# Varying a minibinder against 5-formyltetrahydrofolate cyclo-ligase

The target is 5-formyltetrahydrofolate cyclo-ligase, an enzyme of folate metabolism, from Burkholderiales. Its site consists mostly of loops, which present leucines, acidic side chains and exposed backbone.

Target sequence: MSPDSPTAIPTGAHGQDRAALRRELLARRERLEDRDTKDAALGAALLRKLIALRPACLGAYCAMRGEFDPLPILAQLARALPGVRFALPVVDARARRMRFVPWMPGDALQAGAYGIDEPAHAAATAEPDTLLVPCVGFVEAGLRLGYGGGYYDRYLAGRSEVYTIGLAYAACELDDLRAEPHDQLLDLILTETGAHGLDADAADSQG

Starting binder: MEEFFEEFEKLAKEGKLSEFAKLLKKFVNEYVKEKVFKGDEEFLKELKEKLEKIVEKAPNIETFLLIVYQILKKR

Co-folded model of the target and the binder:
């Protein structure tokens, strides 16, 4: 049993290998303790933020193993703000791109690229004004470490008006992460212990 | 660069932290990263000087400098 840490991983490896770092963080995420409590805290913080934001179209994601699952929060948001539209990603692995398609809580899902669930009826493309972004790791400034495919970075290139919320567990905070040219800085990163990034609320983030 | 800094100054004077943060994200993602990764030292010096001039109106100077610093560590 390891204590949860809101601080970055204490490895100062020179010449960081992102693949190795991903493996370490993914393993740590798989071994998280008190996950139900953490999910409740992160979900509550996310819901409060989304109600305050009042998105017109919220893009989310279908959680892979170990990720925080935002879909129950979307169901709660739909009840709190009935006019909000939702979208989920559809991955085109050949083009190495994704697009967002309309979806409402309760709509059917099907397996898509990489085994990631997607809406069963992929019709018109949606354009979210707010996007939830899964993070393998992150730093205080709002730079995230993703899975390595660059799908969110490619989607967000040229879409700086989209408000972005990274979702991660506090144990996956990094002390340092060297930026790469295509990395897109996020507006906010939420964890079960607080907020990080440029738009972090002072009440939720005490750095 | 000048049009961004005109708006930065306006938002700083009005104390609009979230709007300042959103504009800074756009500036970094759309403009600064290319210059940093190309090693444009004159741009980086000018950027630092301009940010320092308006930082007293920003609620958290450390947050803004950490963002630029994080990007610069790639060099």
């Amino acid at each position: 049993m390891s204590p949860d840490s809101p601080t970055a991983i204490p490895t100062g490896a020179h010449g960081q290998d992102r693949a190795a770092l991903r493996r370490e963080l993914l393993a740590r995420r798989e071994r998280l303790e008190d996950r139900d409590t953490k999910d409740a805290a992160l979900g509550a913080a996310l819901l409060r933020k989304l109600i305050a934001l009042r998105p017109a179209c919220l893009g989310a994601y279908c959680a892979m193993r170990g990720e925080f699952d935002p879909l129950p929060i979307l169901a709660q948001l739909a009840r709190a703000l009935p006019g909000v539209r939702f979208a989920l990603p559809v991955v085109d692995a050949r083009a190495r791109r994704m697009r967002f398609v309309p979806w409402m809580p309760g709509d059917a899902l099907q397996a898509g690229a990489y085994g990631i669930d997607e809406p069963a009826h992929a019709a018109a493309t949606a354009e979210p004004d707010t996007l939830l972004v899964p993070c393998v790791g992150f730093v205080e400034a709002g730079l995230r470490l993703g899975y390595g495919g660059g799908y969110y970075d490619r989607y967000l290139a040229g879409r700086s008006e989209v408000y972005t919320i990274g979702l991660a567990y506090a144990a996956c905070e990094l002390d340092d992460l060297r930026a790469e040219p295509h990395d897109q800085l996020l507006d906010l990163i939420l964890t079960e212990t607080g907020a990080h990034g440029l738009d972090a609320d002072a009440a939720d983030s005490q750095g | 660069m000048e049009e961004f800094f005109e708006e930065f100054e306006k938002l700083a004077k009005e104390g609009k932290l979230s709007e300042f943060a959103k504009l800074l994200k756009k500036f970094v993602n759309e403009y600064v990263k290319e210059k940093v990764f190309k090693g444009d030292e004159e741009f980086l010096k000018e950027l630092k000087e301009k940010l320092e001039k308006i930082v007293e109106k920003a609620p958290n100077i450390e947050t803004f400098l950490l963002i630029v610093y994080q990007i610069l560590k790639k060099r």

All structures and outcomes here are computed predictions, and none is a laboratory measurement.

The binder has 75 residues, so any higher number belongs to the target. Its helix 2 runs along target S160 to Y163, A179 to D187, L198 and D199, while helix 4 meets A141, D176, L185 and L198. Each trial modifies the parent sequence, meaning the best design so far, and replacements carry forward only when they improve on it.

## Trial 1: N to Y at position 29, F to H at position 37

In helix 2, N29 lies against target Q184 and L185 and hydrogen-bonds to the L185 backbone, while F37 covers A179, E180 and P181. Under these replacements, predicted affinity goes down. No reliable pose emerges. Tyrosine may be too bulky for the backbone contact, or histidine too polar to replace phenylalanine.

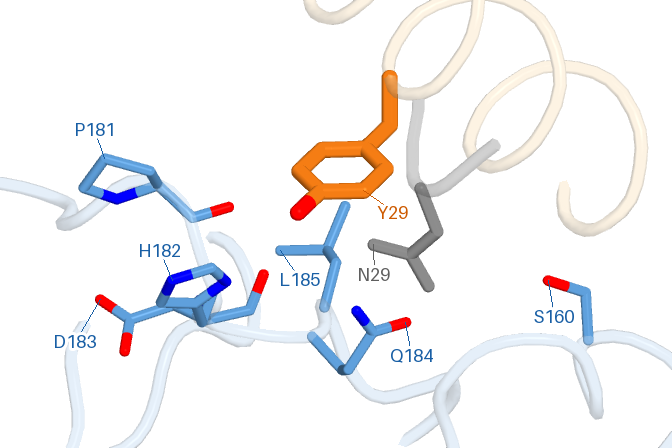
N to Y at position 29, overlaid on the parent pose near Q184 and L185, with the old side chain gray, the new one orange and target residues blue. In every panel, a dashed line is a polar contact in that particular model; the description keeps to bonds found in a majority of the models.

## Trial 2: S to N at position 18, K to R at position 26

Also in helix 2, S18 hydrogen-bonds to target D199 and K26 rests on S160. The pair likely disfavors complex formation strongly. The binder cannot be placed with confidence, so no contacts explain why such mild changes cost so much.

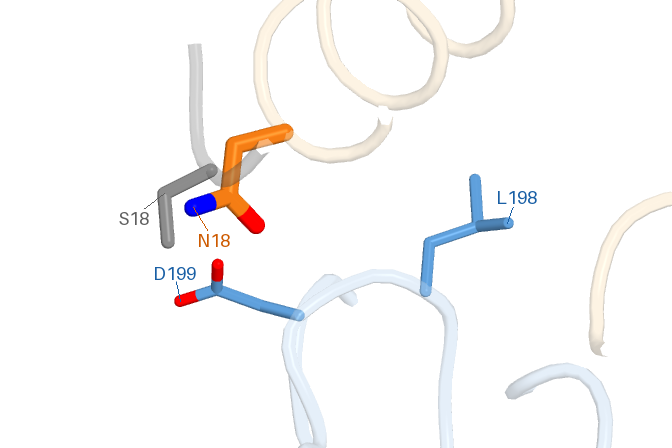
S to N at position 18, beside target L198 and D199.

## Trial 3: K to R at positions 22 and 50

K22 in helix 2 leans on target Y163, while K50 in helix 3 has no lasting target contact. Carrying both arginines, the modelled complex appears more stable than that of the parent sequence, and both are kept.

R22 still meets Y163, and R50 stays off the target. The pose shifts, bringing binder I71 onto A141 and L185 and breaking the salt bridge from binder K73 to D176. Arginine's flat guanidinium group suits an aromatic neighbor, and the added hydrophobic packing may help, but neither replacement is tested alone.

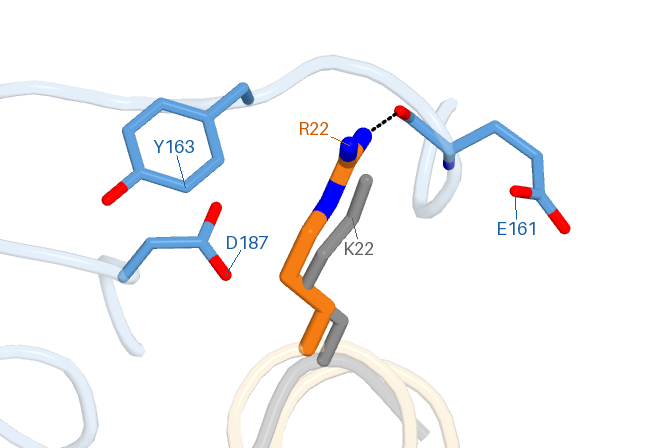
K to R at position 22, with target E161, Y163 and D187.

## Trial 4: K to N at position 26, E to K at position 30

K26 now touches target S160 and forms a salt bridge with E161, and E30 hydrogen-bonds to S160. From what the model says, these replacements likely diminish binding. N26 only grazes S160, and K30 finds no steady partner. Binder K25 loses its hydrogen bonds to the S160 and V162 backbone. New links from R22 to V162 and D187 apparently cannot make up for the loosened grip on this loop.

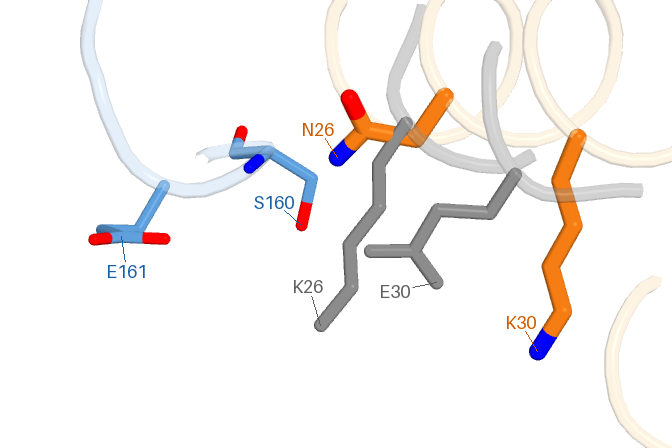
K to N at position 26 and E to K at position 30, with target S160 and E161.

## Trial 5: T to E at position 63, K to I at position 74

T63 in helix 4 contacts target D201, and K74, in the terminal loop, has no stable partner on the target. With these replacements, predicted affinity goes up, and both enter the parent sequence. Neither new residue holds a target contact, but binder K73 regains its salt bridge with D176, so the benefit may be indirect.

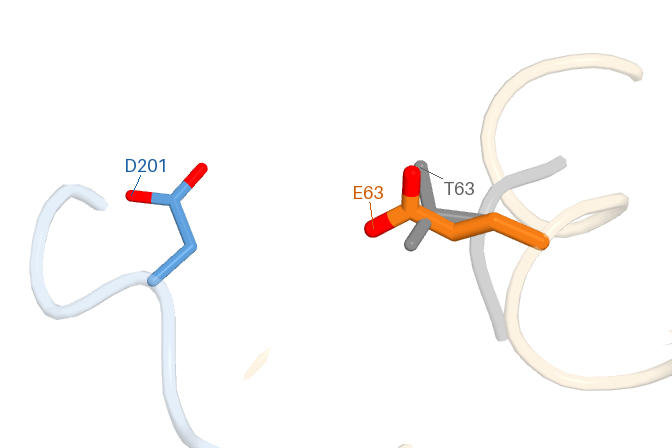
T to E at position 63, near target D201.

## Trial 6: R to Q at position 22, F to E at position 37

R22 sits against target Y163, and F37 against A179, E180 and P181. The combination is predicted to disfavor complex formation heavily. There is no dependable pose to inspect. Glutamate would put a negative charge near E180 in place of a ring suited to proline packing, and glutamine removes a positive charge near an acidic surface. Either could be responsible.

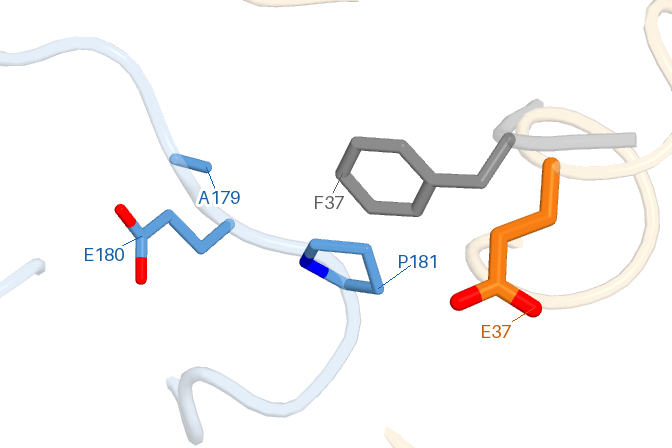
F to E at position 37, with target A179, E180 and P181.

## Trial 7: N to D at position 29, N to M at position 60

N29 contacts target Q184 and L185, while N60 in helix 4 makes no regular contact. Carrying these replacements, the modelled complex appears far less stable than the parent's. D29 keeps a hydrogen bond to the L185 backbone but loses the packing, and M60 remains unengaged. Binder K25 again loses its backbone bonds. A carboxylate near target D183 and D187 is a plausible cause.

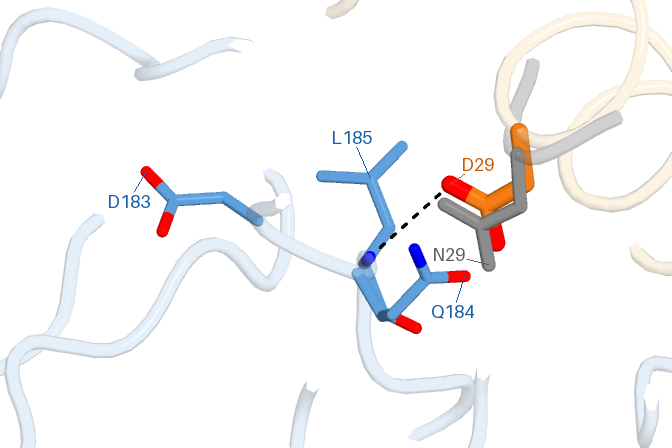
N to D at position 29, with target D183, Q184 and L185.

## Trial 8: K to M at position 16, K to E at position 33

K16 lies in a loop with no consistent target contact. K33 in helix 2 hydrogen-bonds to the backbone of target P181 and D183. According to the model, the pair likely diminishes binding greatly. The variant's placement is uncertain. Position 33 is the likelier cause, because glutamate cannot donate hydrogen bonds to backbone carbonyls as lysine does.

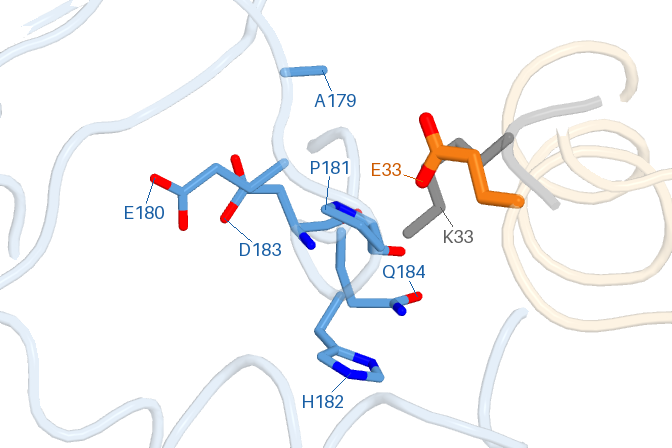
K to E at position 33, overlaid on the parent pose beside target A179 through Q184.

## Trial 9: N to Q at position 29, F to E at position 37

N29 bonds to the target's L185 backbone, and F37 covers A179 through P181. Under these replacements, computed affinity drops sharply. No convincing pose is found. The glutamate shared with trial 6 is suspect, although glutamine's extra length could also spoil the fit at position 29.

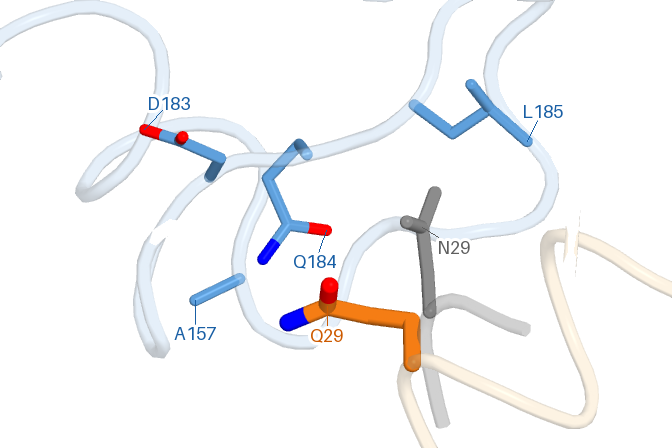
N to Q at position 29, overlaid on the parent pose near target D183, Q184 and L185.

## Trial 10: G to S at position 15, K to L at position 25

Loop residue G15 brushes target S205 and Q206. K25 bonds to the S160 and V162 backbone, lies along L185 and forms a salt bridge with D187. These replacements are expected to disfavor complex formation strongly.

S15 has no persistent contact. L25 nestles against L185, L186, D187 and L198, but makes none of lysine's polar bonds. Hydrophobic packing seems a poor substitute for that network, though losing the loop glycine may also matter.

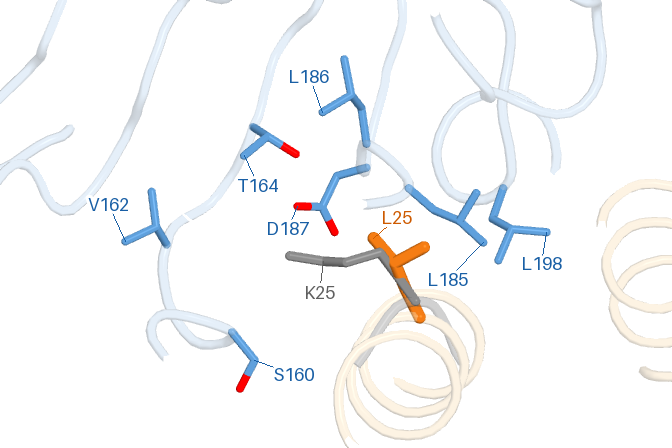
K to L at position 25, among target S160, V162, L185, D187 and L198.

## Trial 11: N to H at position 29, I to S at position 67

N29 meets target Q184 and L185, and I67 in helix 4 packs against A141 and L198. With both replacements, the predicted complex appears much less stable than the parent's. H29 preserves the old contacts and adds a hydrogen bond to Q184, whereas S67 only skims A141, L198 and D201. Lost hydrophobic bulk probably contributes, although binder K25 and K26 also lose interactions with S160.

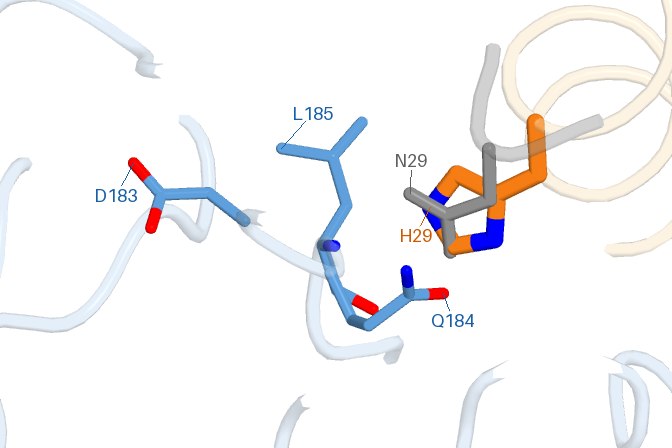
N to H at position 29, with target D183, Q184 and L185.

## Trial 12: S to H at position 18, K to H at position 25

S18 hydrogen-bonds to target D199 and D204, and K25 links S160, V162 and D187. From what the model says, the histidines likely diminish binding. H18 keeps the D199 bond and reaches Y163. H25 hydrogen-bonds to D187 and the L185 backbone, but lacks the salt bridge and the S160 and V162 bonds. Binder K33 also loses its bond to P181. Retaining some polar bonding may explain why the setback is smaller than in trial 10.

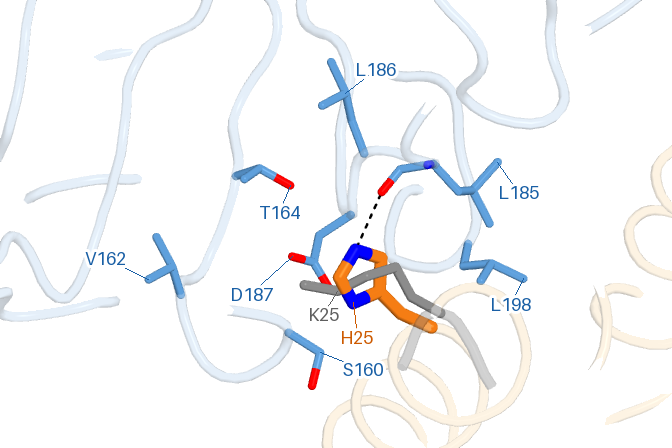
K to H at position 25, among target S160, V162, L185 and D187.

## Trial 13: A to L at position 21, R to S at position 22

A21 in helix 2 fits against target L198 and D199, next to R22 on Y163. Under these replacements, predicted affinity falls steeply. L21 still touches L198, but S22 leaves Y163 and scarcely reaches D187. Binder L24 and I67 come off L198, and V28 comes off L185. The larger leucine may wedge the surfaces apart, compounding the loss of arginine.

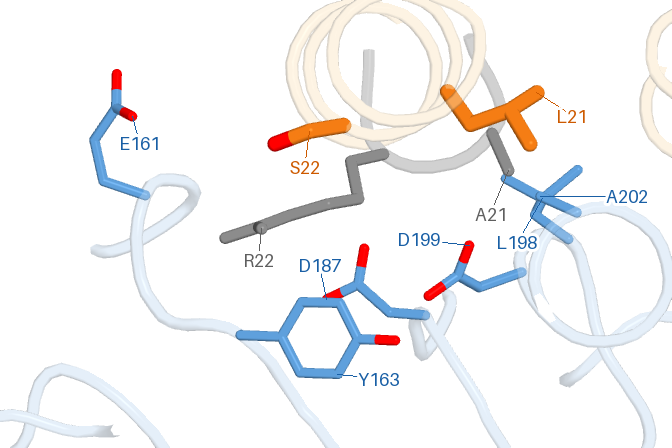
A to L at position 21 and R to S at position 22, with target Y163, D187, L198 and D199.

## Trial 14: S to Y at position 18, R to Y at position 22

S18 bonds to target D199 and D204, while R22 rests on Y163. In the model, the tyrosines likely disfavor complex formation severely. The binder has no well-defined pose. Two large rings a helical turn apart may crowd the interface, and a positive charge is lost too.

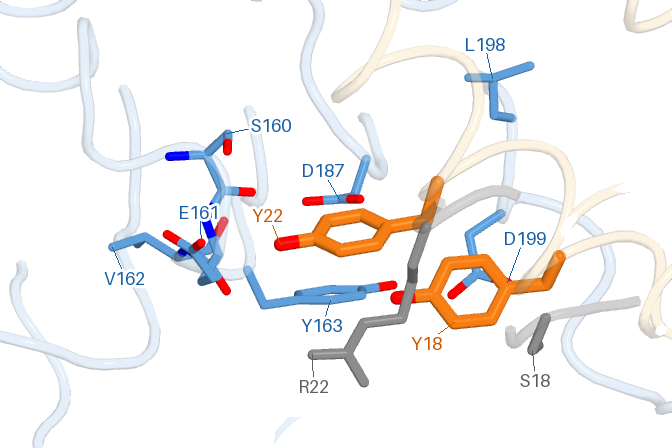
S to Y at position 18 and R to Y at position 22, overlaid on the parent pose near target Y163, D187 and D199.

## Trial 15: A to K at position 21, R to E at position 22

A21 contacts target L198 and D199, and R22 contacts Y163. Carrying this pair, the computed complex appears far less stable than the parent's. No trustworthy pose results. Lysine may not fit alanine's space, and glutamate could be repelled by target E161 and D187.

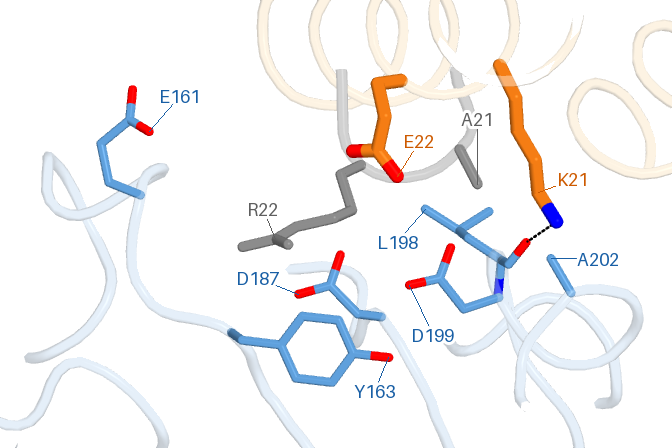
A to K at position 21 and R to E at position 22, with target E161, Y163, D187 and L198.

## Trial 16: F to Y at position 4, L to F at position 51

Neither F4 in helix 1 nor L51 in helix 3 steadily touches the target. By the model's account, these replacements likely enhance binding, and both are retained. Y4 and F51 also stay outside the interface, but binder V68 gains contact with L198 while A21 loses D199. The helices may settle differently against each other, though the contacts do not establish a cause.

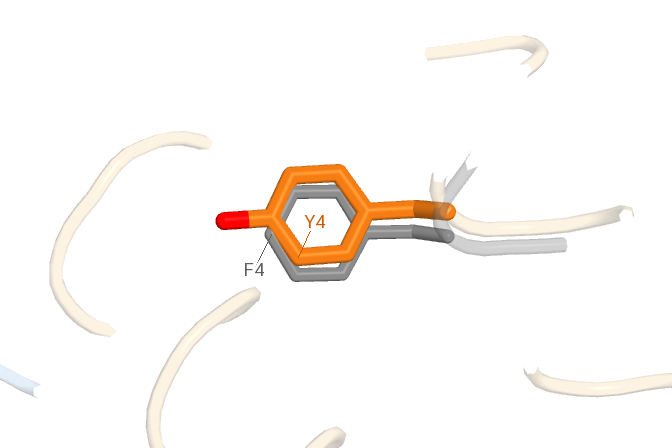
F to Y at position 4, with no target residue near enough to draw.

## Trial 17: R to Q at position 22, F to E at position 37

In the updated parent sequence, R22 still meets target Y163 and F37 still covers A179 through P181. Under these replacements, predicted affinity goes down sharply. As in trial 6, the pose is unresolved, which suggests that at least one of these contacts remains important.

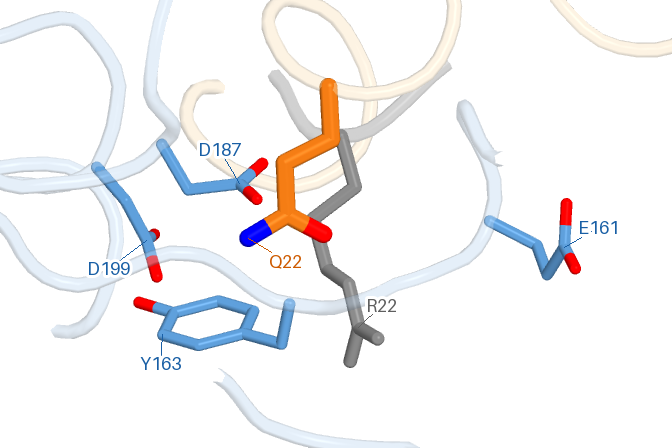
R to Q at position 22, overlaid on the parent pose near target E161, Y163, D187 and D199.

## The best design and what the predictions favor

The best design comes from trial 16 and is predicted to bind far better than the start. It carries Y4, R22, R50, F51, E63 and I74.

Final sequence: MEEYFEEFEKLAKEGKLSEFARLLKKFVNEYVKEKVFKGDEEFLKELKERFEKIVEKAPNIEEFLLIVYQILKIR

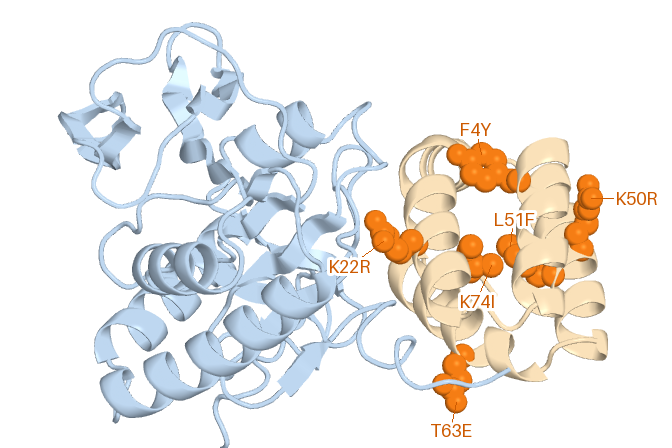
The final complex, with the target pale blue, the binder pale orange and side chains that differ from the start as orange spheres.

Because replacements always come in pairs, preferences at single positions are inferences. The predictions favor a helix 2 that offers positive charges and hydrogen-bond donors to the target's acidic loops: K25 for D187 and the S160 and V162 backbone, K33 for the P181 and D183 backbone, and R22 against Y163. They also favor a compact, neutral N29 at L185, K26 and E30 beside S160, and small residues at positions 18 and 21.

Hydrophobic side chains complete the modelled interface. Binder F37 covers target P181, V28 meets L185, I71 meets A141 and L143, and L24, F64, I67 and V68 gather around L198. At the edge, binder K73 pairs with D176.

The predictions argue against acidic residues at positions 22, 29, 33 and 37, added bulk at 18 and 21, a small polar residue at 67, and giving up lysine at 25. They favor preserving the chemistry of the central contacts and varying the positions around and behind them.